# Substitutions in an antibody Fv against a PqqD family protein

The target, a PqqD family protein from Chloroflexota: MAEKRAAKRPYPAPGYHVEELDGEILLFNMSSQKILHTNQTGALVWKLCNGERTAEEIARLLQAAYPDAAAQIGAEVPLILDSFAAEGALAWR

The starting Fv, with heavy (HC) and light (LC) chains each numbered sequentially: VH: QVQLVQSGAEVKKPGASVKVSCKASGYNVTLSSIHWVRQAPGQGLEWMGETEFYNGRTTYNEKFKGKATMTRDTSTSTAYMELSSLRSEDTAVYYCTILRLFIDALAYWGQGTLVTVSS VL: DIVMTQTPLSLSVTPGQPASISCRSSQSLYSSIMGYYLEWYLQKPGQSPKLLIYKASNRASGVPDRFSGSGSGTDFTLKISRVEAEDVGVYYCFQSFKRLGTFGQGTKLEIK

All structures and outcomes here are computed predictions, untested by experiment.

## HC F to L at position 102, LC F to S at position 97

How does this pair affect binding?

Very unfavourably: predicted binding suffers greatly, so the starting design remains the incumbent. HC F102 lies against target T41, L44, V45, L62 and I73, while leucine reaches only T41 and I73. LC S97 loses the phenylalanine's packing and backbone hydrogen bond with target H37. Either loss could be responsible.

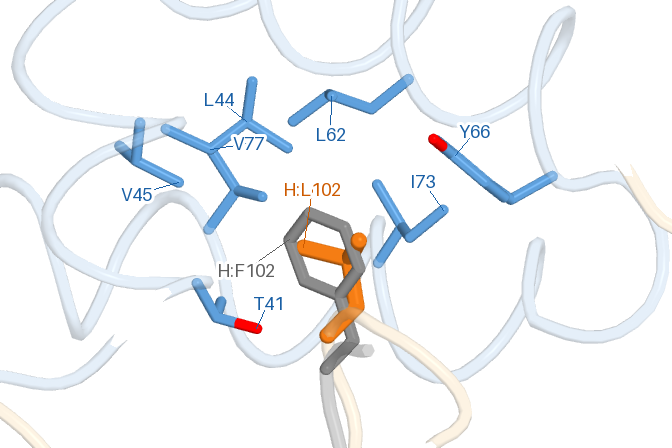
HC F to L at position 102 near target T41, L44 and I73, with the old side chain gray, the new orange and target residues blue. Throughout, dashed lines are the polar contacts of just the one model drawn; the description keeps to bonds found in a majority of the models.

## HC L to P at position 99

Does proline here strengthen or weaken the complex?

It weakens the modelled complex severely and is dropped. HC L99 only grazes target Q40, yet the variant cannot be placed reliably on the target. Proline may distort the CDR-H3 backbone.

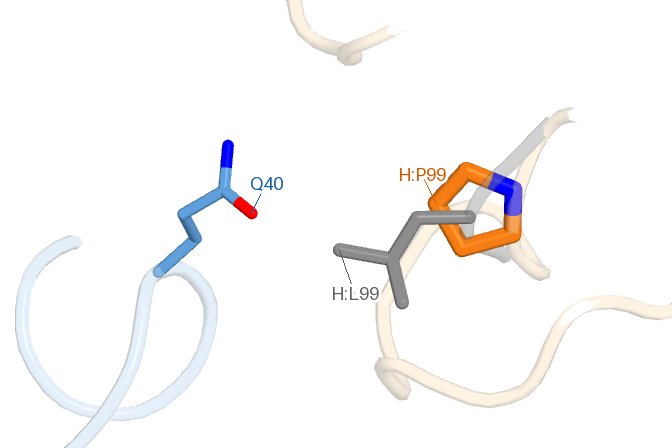
HC L to P at position 99 near target Q40, overlaid on the incumbent's pose.

## LC Y to T at position 54

Is this framework variant worth pursuing?

Yes, it is predicted to bind better and becomes the incumbent. LC Y54 merely brushes target Q72, and threonine makes no lasting contact. LC F97 gains packing against target E24, so the benefit may be indirect.

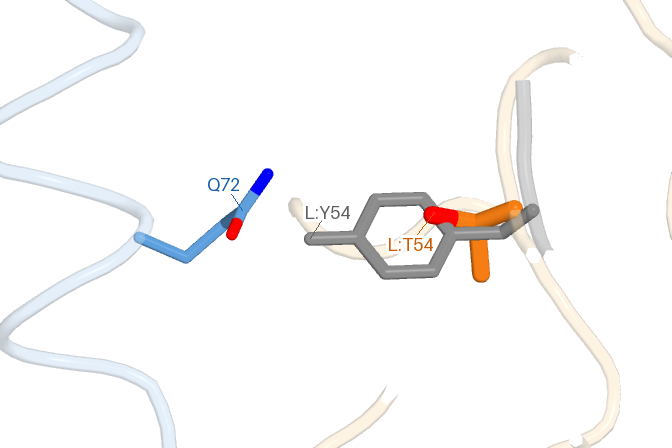
LC Y to T at position 54 beside target Q72.

## LC R to P at position 99

What does this CDR-L3 substitution do to binding?

Little: predicted binding is about the same, and the incumbent stays. Proline gives up a salt bridge to target E20 and a backbone hydrogen bond to G23, but rests against target D22, G23 and E24, which may compensate.

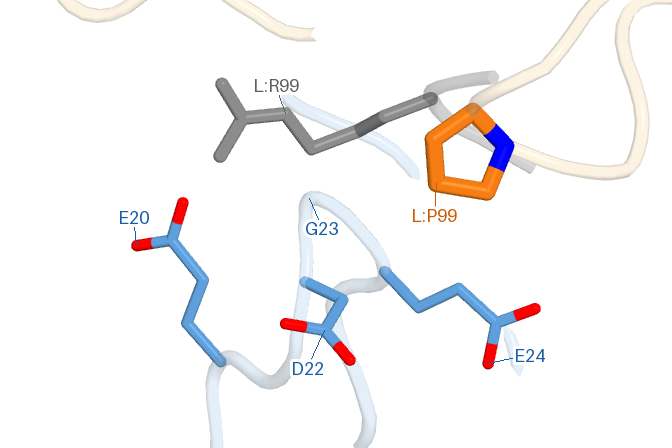
LC R to P at position 99 with target E20, D22, G23 and E24.

## LC Y to S at position 37, LC F to V at position 97

Do these substitutions strengthen or weaken the complex?

They weaken it in the model and are not kept. Both aromatic residues pack against and hydrogen-bond to target H37, and LC Y37 also engages target T38 and N39. Neither smaller replacement holds a stable contact, though their separate costs are unknown.

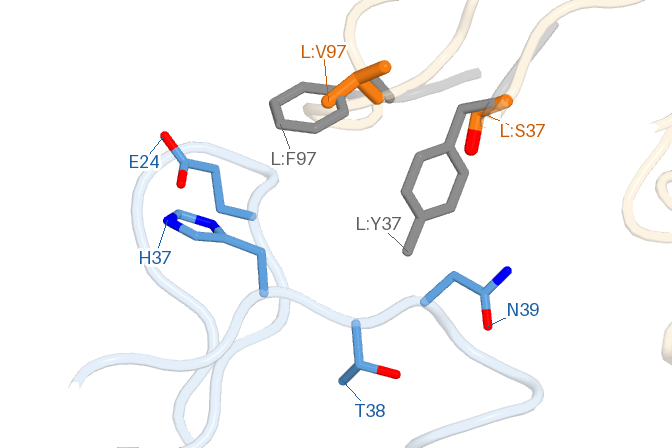
LC Y to S at position 37 and F to V at position 97 with target E24, H37, T38 and N39.

## HC L to H at position 101

Is the histidine variant worth pursuing?

Not for binding, which is predicted to be essentially unchanged, so the incumbent stands. Histidine keeps the leucine's contact with target Y66 and adds Q40, while HC Y27 shifts from target Y66 to D68. The exchange appears roughly even.

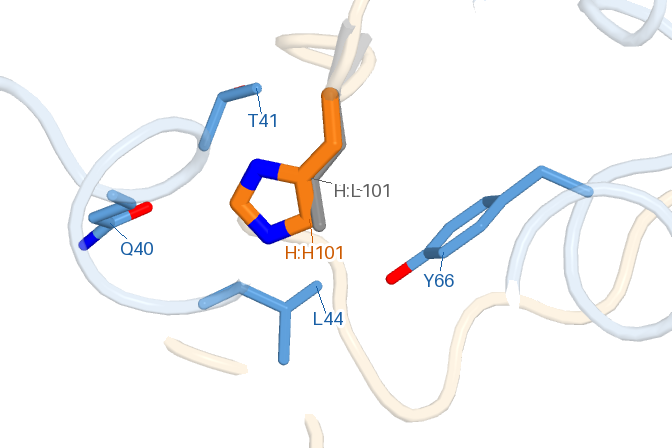
HC L to H at position 101 near target Q40 and Y66.

## LC S to D at position 32

How does aspartate in CDR-L1 affect binding?

Unfavourably: computed binding suffers, and serine stays. LC S32 hydrogen-bonds to target E87. Aspartate loses that bond and sets one negative charge beside another, which probably repels.

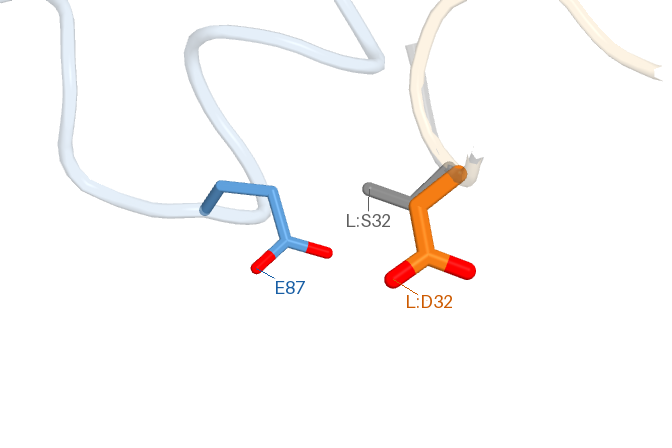
LC S to D at position 32 beside target E87.

## HC D to P at position 104

Does this CDR-H3 substitution strengthen or weaken the complex?

It is expected to weaken it and is set aside. Proline removes a negative charge near target E76, but also the hydrogen bonds to target N39 and T41, and HC R100 loses its bonds to target D68. New backbone hydrogen bonds from HC L101 and I103 apparently cannot make up the difference.

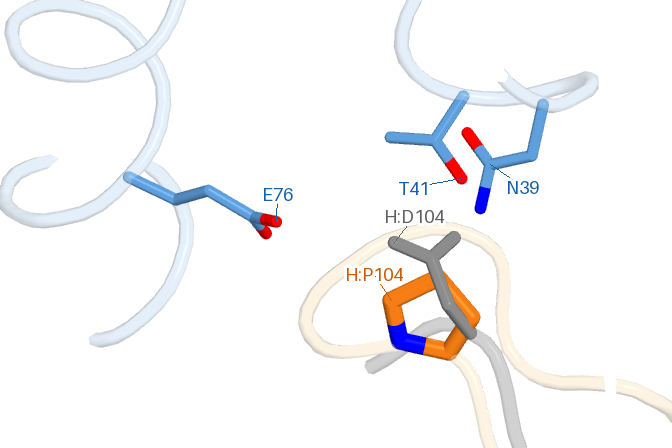
HC D to P at position 104 with target N39, T41 and E76.

## LC Y to W at position 37

Is the tryptophan variant worth pursuing?

No, it is predicted to bind worse. Tryptophan lies against target T38 and N39 but lacks the tyrosine's hydrogen bonds and its contact with target H37. LC S31 and F97 also lose contacts with that histidine, suggesting that the larger ring disturbs its neighbours.

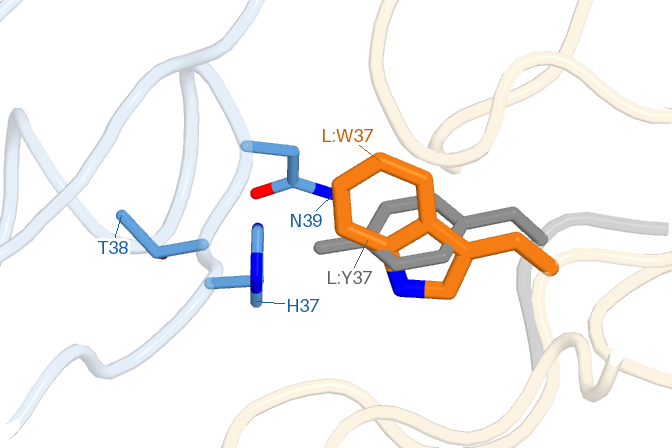
LC Y to W at position 37 with target H37, T38 and N39.

## LC I to M at position 33

What effect does methionine here have on binding?

An unfavourable one: modelled binding suffers despite new contacts elsewhere, so isoleucine stays. LC I33 sits against target L36, S83 and F84, and methionine loses S83. The branched, less flexible side chain may fit this largely hydrophobic patch better.

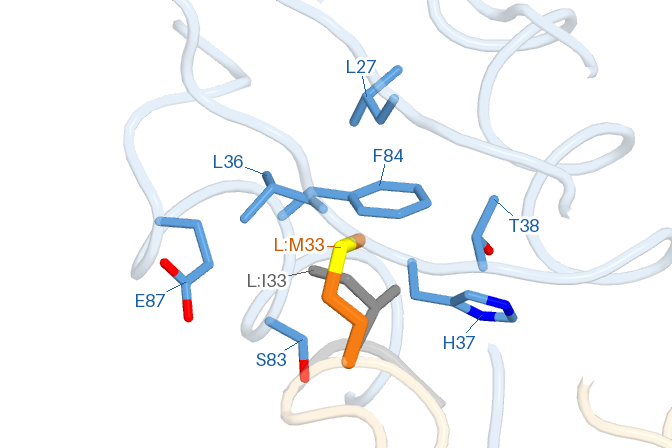
LC I to M at position 33 near target L36, S83 and F84.

## LC R to G at position 99

Does glycine here strengthen or weaken the complex?

Neither, by prediction, and the incumbent is retained. The arginine's salt bridge to target E20 and backbone bond to G23 disappear, while HC T59 now meets target G23. With proline also tolerated, this arginine looks dispensable despite its contacts.

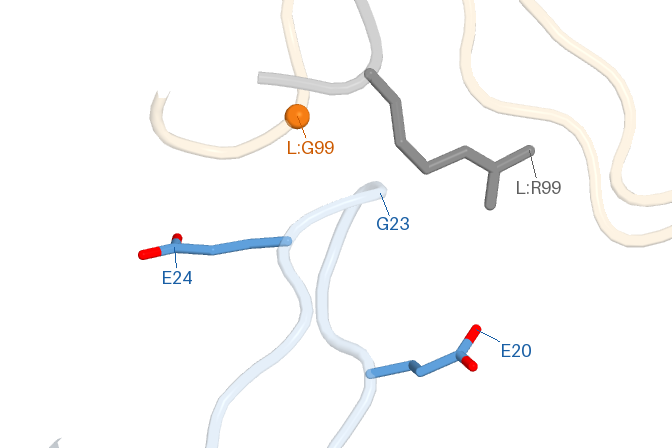
LC R to G at position 99 with target E20, G23 and E24.

## HC R to H at position 100, HC Y to R at position 108

Is this double variant worth pursuing?

Yes, it is computed to bind better, and both substitutions join the incumbent. HC R100 forms a salt bridge with target D68 and hydrogen-bonds to its backbone. Histidine still packs there and hydrogen-bonds to D68, while HC R108 loses the tyrosine's bond to that residue. These contacts do not explain the gain, and neither substitution can be credited alone.

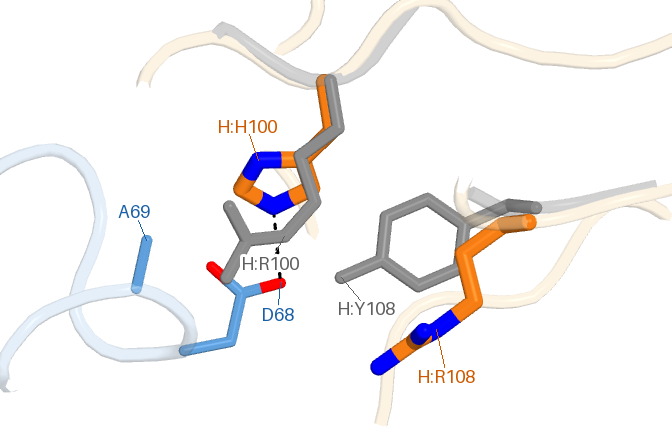
HC R to H at position 100 and Y to R at position 108 with target D68 and A69.

## LC S to H at position 32

How does histidine at this position affect binding?

Unfavourably: predicted binding drops, and the variant is discarded. Histidine touches target E87 without the serine's hydrogen bond, and LC K98 loses its salt bridge to target E24. Aspartate also forfeits the E87 bond, which suggests that it matters.

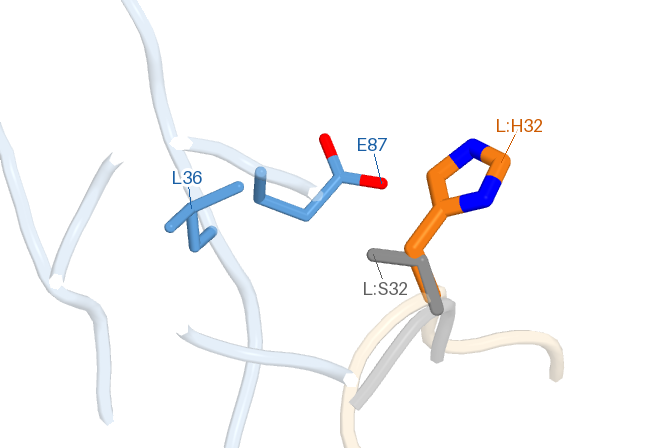
LC S to H at position 32 with target L36 and E87.

## LC Y to L at position 37

Does leucine here strengthen or weaken the complex?

It strengthens the predicted complex and is carried forward. Leucine only skims target H37 and N39, giving up the tyrosine's hydrogen bonds. However, LC S31 gains a hydrogen bond to target H37, and LC I33 reaches target T38. Leucine may let its neighbours settle in a way tryptophan does not. Serine is harder to compare, since its variant also lacks LC F97.

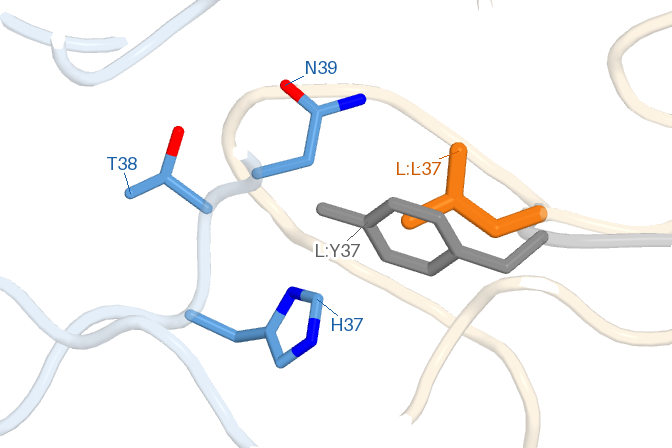
LC Y to L at position 37 with target H37, T38 and N39.

## HC D to P at position 104, LC M to G at position 34

Is this combination worth pursuing?

No, it is predicted to bind far worse, with no dependable placement on the target. HC D104 hydrogen-bonds to target N39 and T41, and LC M34 covers those same residues plus target T38 and I80. The proline is already unfavourable alone in an earlier incumbent, and removing the methionine probably strips this patch further.

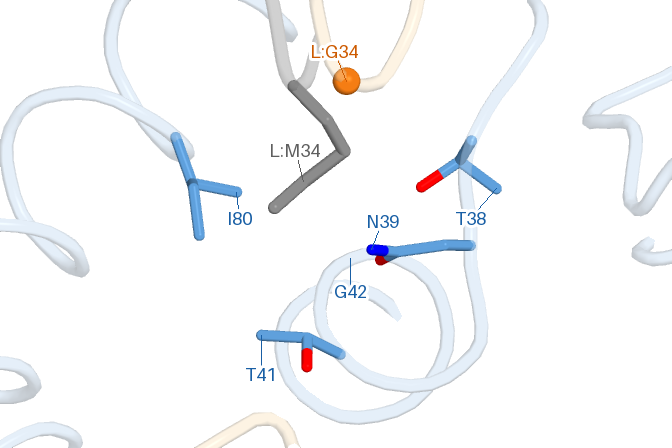
LC M to G at position 34 near target T38, N39, T41 and I80, overlaid on the incumbent's pose.

## HC L to I at position 101

What does isoleucine here do to binding?

The effect is neutral: modelled binding hardly moves, and leucine stays. Isoleucine keeps target Y66 and trades Q40 for T41 and L44, while HC F102 exchanges target L44 for V77. Packing seems to be redistributed without net gain.

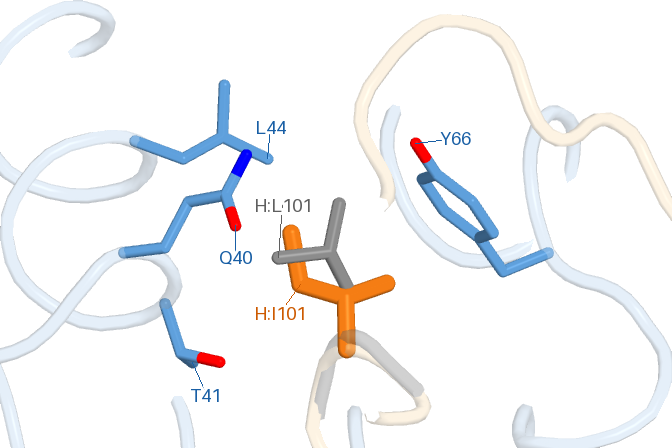
HC L to I at position 101 with target Q40, T41, L44 and Y66.

## The resulting design and what this target wants

The best design is predicted to bind far better than the start. It carries HC R to H at position 100 and Y to R at position 108, with LC Y to L at position 37 and Y to T at position 54.

Its sequence: VH: QVQLVQSGAEVKKPGASVKVSCKASGYNVTLSSIHWVRQAPGQGLEWMGETEFYNGRTTYNEKFKGKATMTRDTSTSTAYMELSSLRSEDTAVYYCTILHLFIDALARWGQGTLVTVSS VL: DIVMTQTPLSLSVTPGQPASISCRSSQSLYSSIMGYLLEWYLQKPGQSPKLLITKASNRASGVPDRFSGSGSGTDFTLKISRVEAEDVGVYYCFQSFKRLGTFGQGTKLEIK

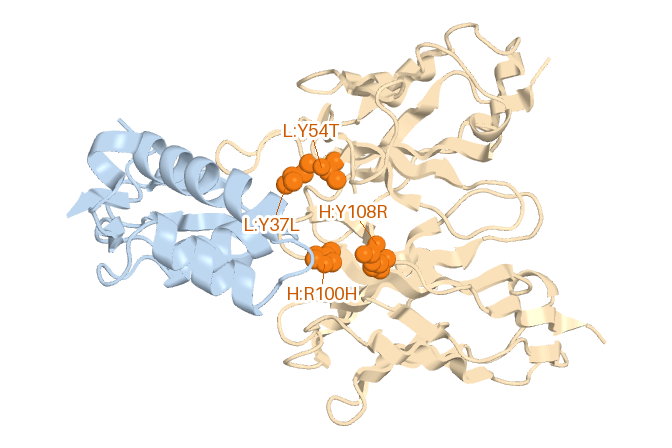
The final complex, with the target pale blue, the binder pale orange and the substituted side chains as orange spheres.

The predictions favour large hydrophobic side chains at the main packing sites: HC F102 against the target helices around L44, V45, L62 and I73, LC I33 against target L36 and F84, LC M34 across target T38 and I80, and LC F97 on target H37. Of these, only LC I33 is tested alone. They also favour short hydrogen-bonding residues, with HC D104 facing target N39 and T41, and LC S32 facing target E87.

Around these sites, the models prefer leucine to an aromatic ring at LC 37, threonine to tyrosine at LC 54, and HC H100 and R108 as a pair. HC 101 and LC 99 tolerate the alternatives tried. The predictions argue against proline at HC 99 or 104, aspartate or histidine at LC 32, tryptophan at LC 37, and shrinking the main packing residues.